# Substitutions in a nanobody directed at a KOW domain-containing protein

The starting design is a nanobody (VHH) modelled against strands and neighbouring loops of a KOW domain-containing protein from Halalkalibacter. However plausible, the structures and binding effects described here are computed, not measured.

Target sequence: MSDVAEKPEINIQIDDRVEVTKGEYKGEKATVINVYNNTIAVNFDAITQQDGSNLRTVVKHDSYKKITG

Starting nanobody: QVQLVESGGGLVQSGDSLRLSCTASGRTSDIAIMGWYRQAPGKRRELVADIVGNYPPAYADSVKGRFTISRDNTKDTVYLQMNSLKPEDTAVYYCNAKDDLYAREYWGKGTQVTVSS

Predicted complex (target, then binder):
């Protein structure tokens, strides 16, 4: 239940929360909406587009960290 | 590495329907997000709809209930079914894709939709 494996692995799934750590959106928080081999697709909390919708984009696996909230 | 070709635009009357298609070619197995944007004269490009895996599609508030984005089983083609068209829907509609492999964004050349009153 609270066991943590020694080897690092990407433990990310849909609806997880992340913070972007590199690039244009560094520091922004998002919800994971899909998981791919090289990236996750995310929906940002605070970045909105011209129509008022939240921005959806892809983020490489080395460019985010899992967060709480 | 991905090319997007839109089709289905045209001149229609208010209240009519149109169906836009966007066919992707090249490295299409790596496409993560596909969607439609539009740009009217003198306005900024805005999202119309996008589709990401099995997650619910996103829609602009101005098109909810009238437009539907869908994808074929191959995931190489997305459609935009546009019902109850209004003059304010007049714009160039662009297909957009974001890939998984390189996290890059691709745009089509656009297709004109003109809705007369």
């Amino acid at each position: 239940m609270s066991d943590v494996a020694e080897k690092p692995e990407i433990n990310i799934q849909i609806d997880d929360r992340v913070e972007v750590t590199k690039g244009e959106y560094k520091g922004e928080k998002a919800t994971v909406i899909n998981v791919y081999n090289n990236t996750i697709a995310v929906n940002f909390d605070a970045i909105t587009q011209q129509d008022g919708s939240n921005l959806r984009t892809v983020v490489k696996h080395d460019s985010y960290k899992k967060i709480t909230g | 590495q991905v090319q997007l070709v839109e089709s289905g635009g045209g001149l229609v009357q208010s209240g009519d329907s149109l169906r836009l298609s966007c066919t992707a070619s090249g490295r299409t197995s790596d496409i993560a997000i596909m969607g439609w944007y539009r740009q009217a004269p003198g306005k900024r490009r805005e999202l119309v709809a996008d589709i990401v895996g099995n997650y619910p599609p996103a829609y602009a508030d101005s098109v909810k209930g009238r437009f539907t984005i869908s994808r074929d089983n191959t995931k190489d083609t997305v459609y935009l079914q546009m019902n109850s068209l209004k003059p304010e829907d007049t714009a160039v509609y662009y297909c957009n894709a974001k890939d998984d492999l390189y996290a890059r964004e691709y745009w089509g050349k656009g297709t004109q939709v003109t809705v007369s009153s």

Numbering runs sequentially along each chain and follows no antibody scheme. In CDR1, A32 lies against target Y36 and hydrogen-bonds to it through the backbone, while binder I33 rests on target A41, T57 and V58. In CDR2, D50 forms a salt bridge with target R56, which binder P56 and A58 also contact, and V52 and Y55 cover target I33. In CDR3, K98 meets target T57, and D100 hydrogen-bonds to target N38 and T39. Framework residues R44 and A60 reach target Q50 and D51. Each variant is made from and compared with the current lead, initially this design.

1. V52I+A58Q is predicted to impair binding severely. The larger I52 reaches target A41 and R56 as well as I33, and Q58 adds a hydrogen bond to the backbone of target N54. However, binder I33 loses target A41, and Y55 loses target I14 and D15. The local gains may come at the expense of the surrounding fit.

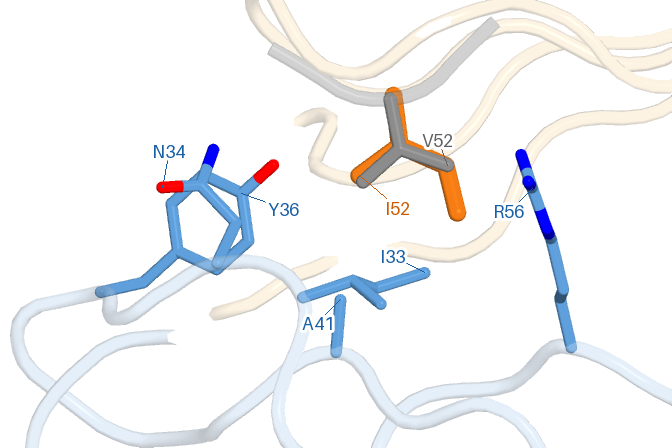
V52I is shown with the old side chain in gray, the new one in orange, and target residues including I33, A41 and R56 in blue. Here and below, any dashes link polar atoms that lie close in one sampled model; the description keeps to bonds found in a majority of the models.

2. A32L+P56Q is expected to be a much weaker binder. The original residues make backbone hydrogen bonds to target Y36 and R56, respectively. The variant cannot be placed reliably on the target, so there are no new contacts to explain the result.

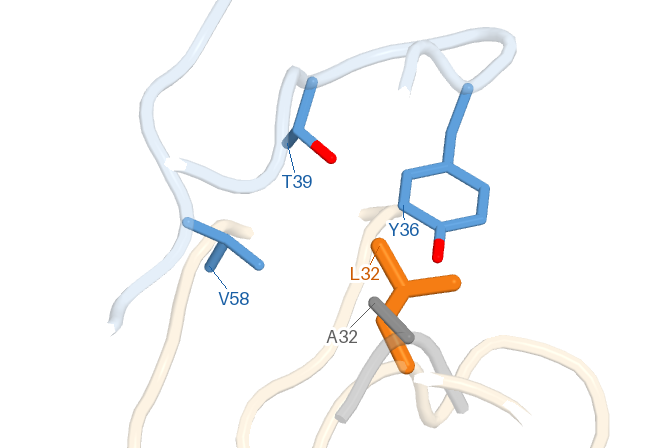
A32L is shown beside target Y36, T39 and V58.

3. D50W+Y55T is far inferior by the score. Tryptophan lies against target A41, R56 and T57 but has no charge to pair with the arginine. The short T55 only grazes target I33 and N34, giving up tyrosine's packing and its bond to target D15. Either loss could contribute.

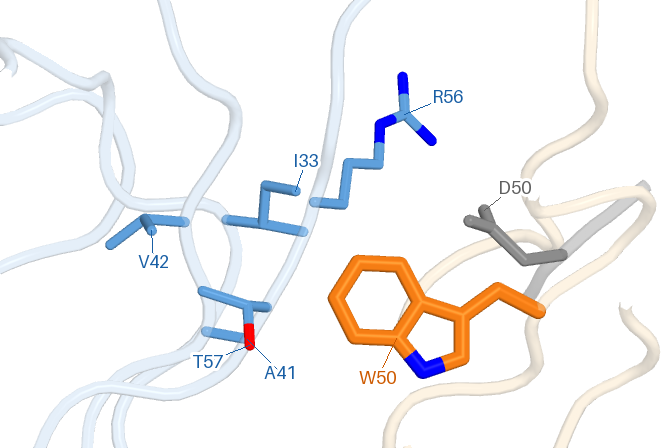
D50W is shown with target A41, R56 and T57.

4. D50E+Y55L leaves predicted affinity about the same and is not kept. Glutamate preserves the salt bridge to target R56, suggesting that charge matters more here than exact length. L55 retains hydrophobic contact with target I33 but loses target I14 and D15, with no evident net cost in this pairing.

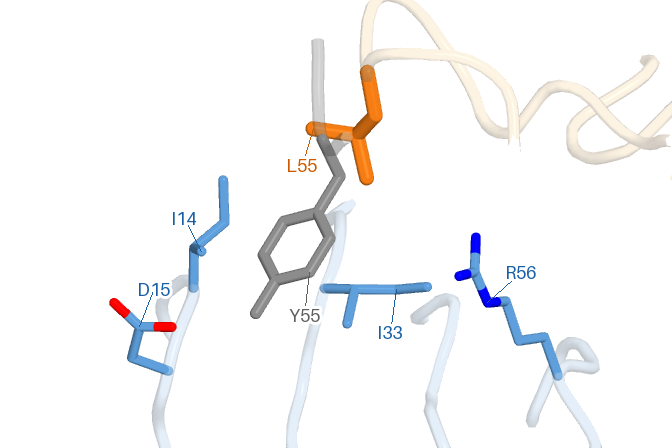
Y55L is shown near target I14, D15 and I33.

5. D50W+K98E is expected to reduce affinity greatly. No dependable binding geometry emerges. The pair removes the acidic partner of target R56 and reverses the charge beside target T57, and the two effects cannot be separated.

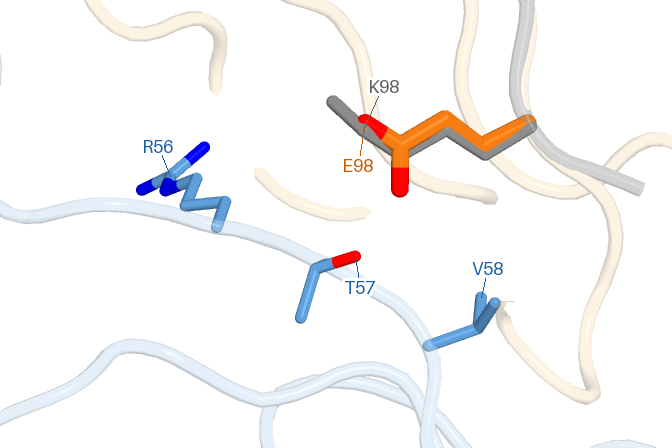
K98E, overlaid on the earlier design's pose, is shown with target R56, T57 and V58.

6. Y55F alone is predicted to impair binding sharply. Lacking the hydroxyl, the ring cannot bond to target D15, and it exchanges target I33 for N34 while keeping I14. Binder P56 loses its bond to target R56, and framework contacts with target Q50 and D51 disappear. Since variant 4 tolerates losing the D15 bond, a wider shift in the interface is the likelier cause.

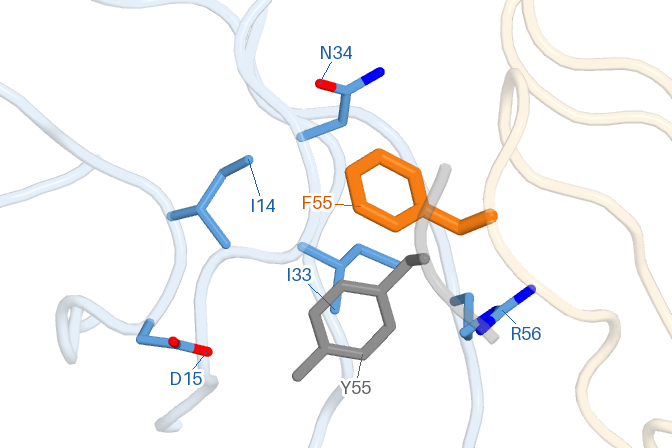
Y55F is shown with target I14, D15, I33 and N34.

7. A32M+P56Q is inferior by the score. M32 still touches target Y36 but no longer makes the backbone hydrogen bond, whereas Q56 keeps its own to target R56. Packing on target I14, A41 and Q50 also suffers. A long side chain at position 32 may hinder the backbone's approach, although it is not tested alone.

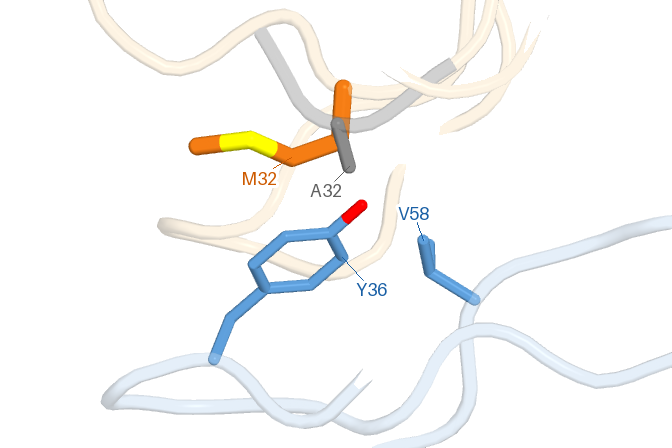
A32M is shown beside target Y36 and V58.

8. V52A makes little difference to predicted binding, and the current lead stands. Alanine still reaches target I33, while binder I33 and D50 gain packing against target R56. These additions may offset the smaller hydrophobic surface.

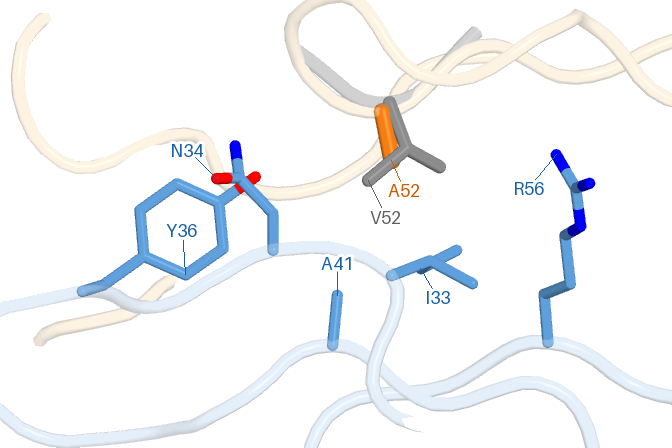
V52A is shown with target I33, A41 and R56.

9. D50W+V52I is expected to give a far weaker binder. Its placement is too uncertain for contacts to be assigned. Removing the charge that pairs with target R56 is a plausible cause, as in variants 3 and 5, and two enlarged neighbours might also crowd each other.

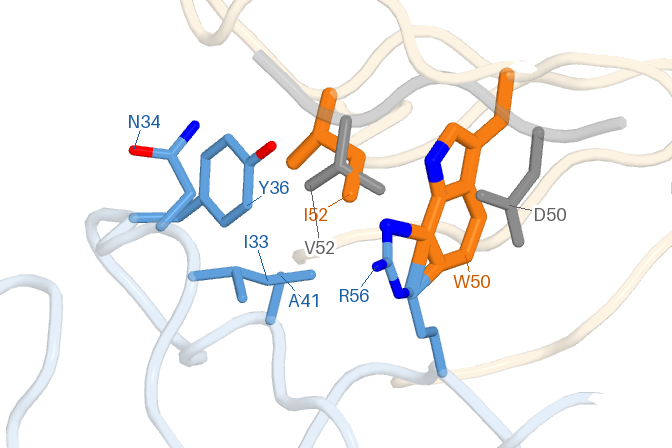
V52I and D50W are shown near target I33, A41 and R56.

10. P56A+A58Q is predicted to improve binding and becomes the current lead. A56 keeps the backbone bond to target R56, while Q58 maintains packing on that arginine and adds a hydrogen bond to the backbone of target N54. Binder I33 and V52 also close on R56, and D30 meets target Y36, though Y55 gives up its original contacts. Because A58Q also occurs in variant 1, the N54 bond is no guarantee of a gain. Removing the rigid proline may help the loop accommodate it.

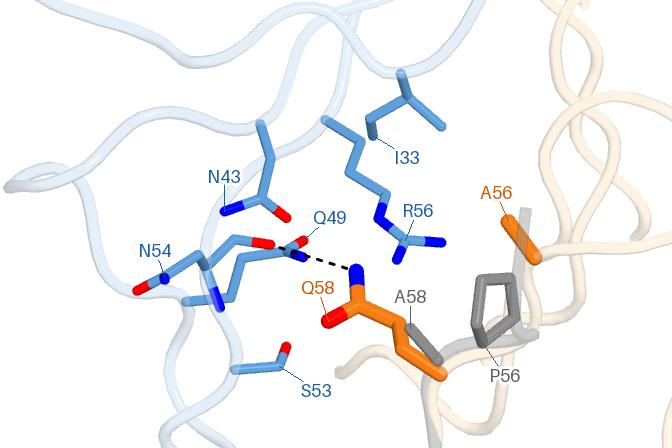
A58Q and P56A are shown with target S53, N54 and R56.

11. I51F+V52I is far inferior to the new lead by the score. I51 only brushes target R56, and phenylalanine finds no lasting contact. Position 52 loses target A41, A56 loses its bond to target R56, and D30 leaves target Y36. The added bulk may distort CDR2.

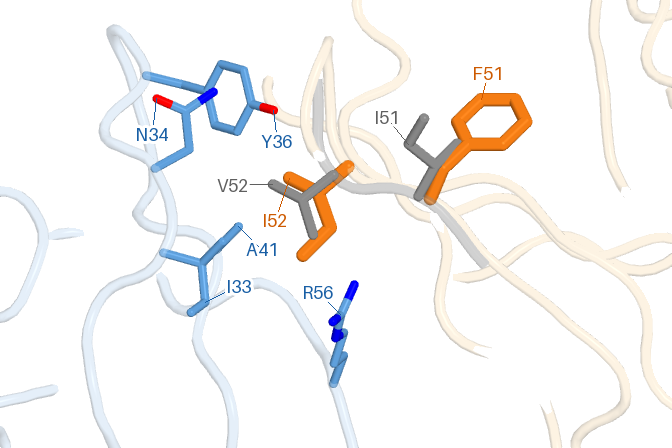
V52I and I51F are shown near target I33, Y36, A41 and R56.

12. Y55F, now on the P56A+A58Q background, is expected to enhance affinity and is carried forward. Here tyrosine rests on target N34 and hydrogen-bonds to the backbone of target I33. Phenylalanine keeps only the packing, but unlike in variant 6, no contacts are lost elsewhere. The contacts do not explain the gain, although the reversal shows how much a substitution depends on its neighbours.

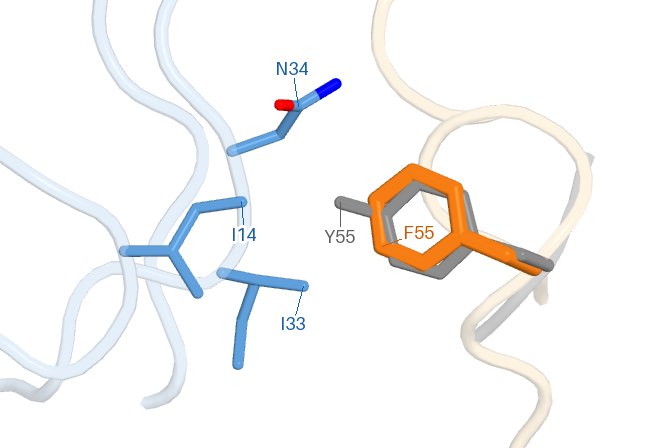
Y55F is shown beside target I14, I33 and N34.

13. V52I+K98I is superior by the score and becomes the current lead. I52 covers the same target residues as valine (I33, A41 and R56) with one more carbon. I98 retains target V58 but gives up lysine's contact with target T57 and its bond to the R56 backbone. Elsewhere, Q58 gains target S53, and framework D61 forms a backbone-to-backbone hydrogen bond with target D51. A closer hydrophobic fit may be responsible, but neither substitution can be credited separately.

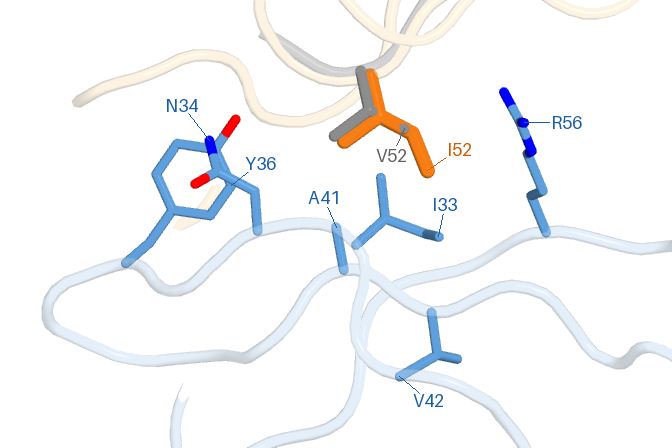
V52I is shown with target I33, A41, V42 and R56.

14. D50N+L101W is expected to reduce affinity substantially. The salt bridge to target R56 becomes a hydrogen bond from a neutral amide, and the new contacts with target S53 and D51 vanish. Tryptophan, like leucine, hardly reaches target N38, so the missing charge is the more likely cause.

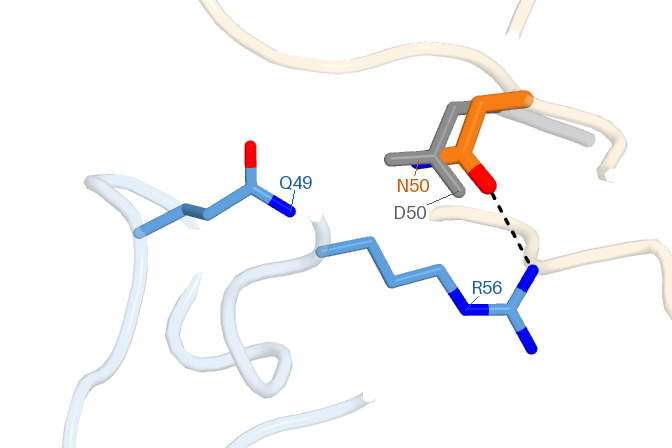
D50N is shown beside target Q49 and R56.

15. D99H+D100S is predicted to impair binding greatly. Position 99 remains marginal to target V58. D100, however, hydrogen-bonds to the backbone of target N37, N38 and T39 and to the side chains of the latter two. Serine has only packing on target Y36 and a backbone bond to T39. A carboxylate suits such a cluster of hydrogen-bond donors, and a small hydroxyl probably cannot replace it.

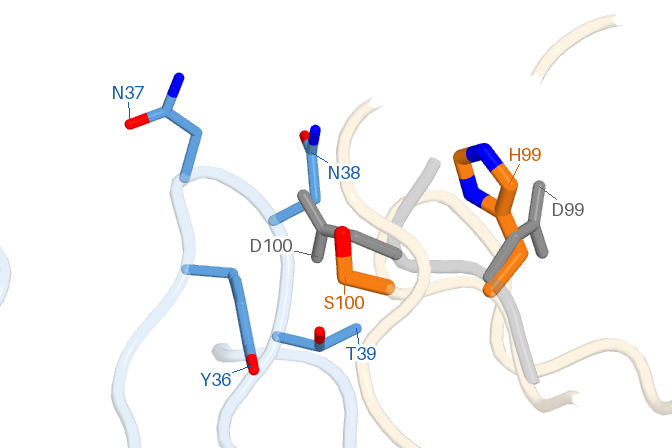
D100S and D99H are shown with target Y36, N37, N38 and T39.

16. I33R+G53L is expected to be a much weaker binder, and the modelling settles on no reliable complex. In the current lead, binder I33 lies across target R56, T57 and V58, and the G53 backbone bonds to target Y36. Arginine could repel target R56, while leucine may not fit where glycine does.

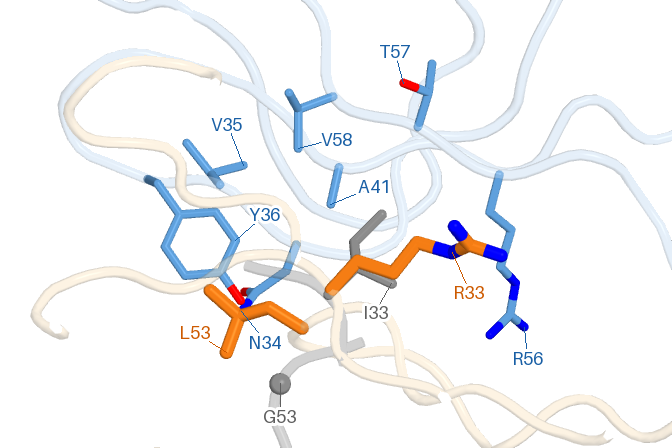
I33R and G53L, overlaid on the earlier design's pose, are shown with target Y36, R56, T57 and V58.

17. L101Q is about equal by the score and is not adopted. Both side chains only skim target N38, which suggests that this position contributes little to the interface.

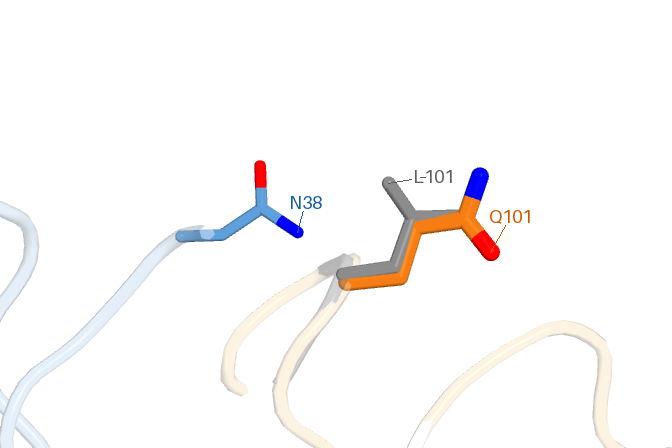
L101Q is shown beside target N38.

18. I31V+I51N is predicted to impair binding severely. Neither isoleucine has much direct contact with the target, yet D30 and G53 lose target Y36, and binder I33 loses target R56. The isoleucines may support the loops from within, a role that a smaller or polar residue would fill less well.

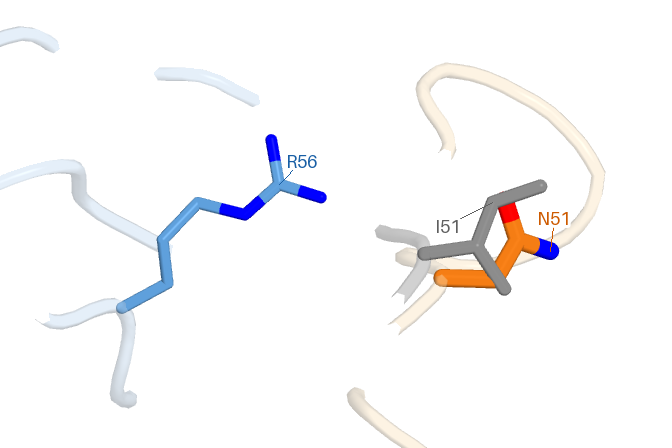
I51N is shown near target R56.

19. D50G+I98M is far inferior by the score. Methionine reaches target T57 as well as V58, but glycine abolishes the salt bridge to target R56, and D61 loses its bond to target D51. The result is consistent with every other variant that removes the charge at position 50.

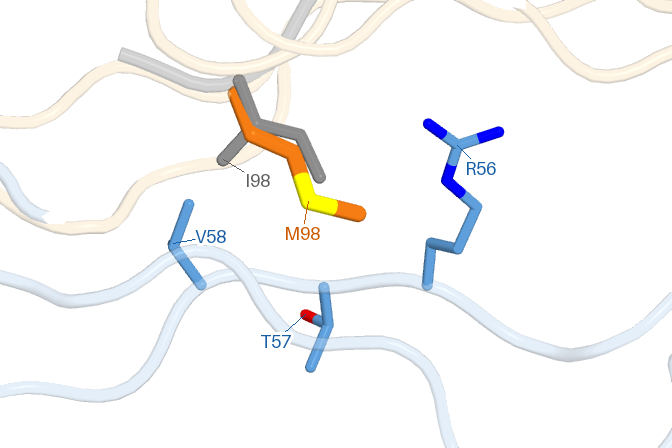
I98M is shown with target R56, T57 and V58.

The best design overall is variant 13, which carries V52I+Y55F+P56A+A58Q+K98I. It is expected to be a much stronger binder than the starting nanobody, and its interface is predicted with confidence.

Final nanobody: QVQLVESGGGLVQSGDSLRLSCTASGRTSDIAIMGWYRQAPGKRRELVADIIGNFAPQYADSVKGRFTISRDNTKDTVYLQMNSLKPEDTAVYYCNAIDDLYAREYWGKGTQVTVSS

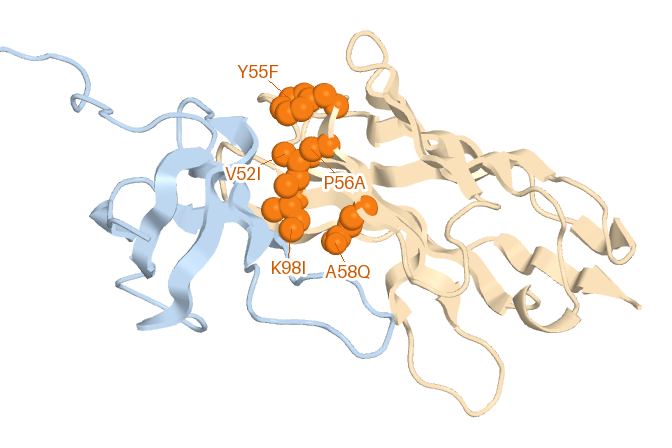
The final complex is shown with the target in pale blue, the binder in pale orange, and side chains that differ from the start as orange spheres.

Against this target, the predictions favor two acidic anchors on the binder: aspartate, or possibly glutamate, at position 50 for target R56, and aspartate at 100 for target N37 to T39. Both are inferred from paired substitutions. Between them, isoleucines at 33, 52 and 98 cover target I33, A41 and R56 to V58, while the small A32 and G53 offer their backbones to target Y36. Alanine at 56 together with glutamine at 58 suits target S53 to R56, and phenylalanine at 55, against target N34, is favored only once that pair is present.

The predictions argue against neutralizing either anchor. They also disfavor combinations that enlarge binder position 32 or 53, put a positive charge at 33, or replace I31 or I51. Substitutions at 52, 55 and 58 fare differently according to their partners, so each needs to be judged on the background where it will be used.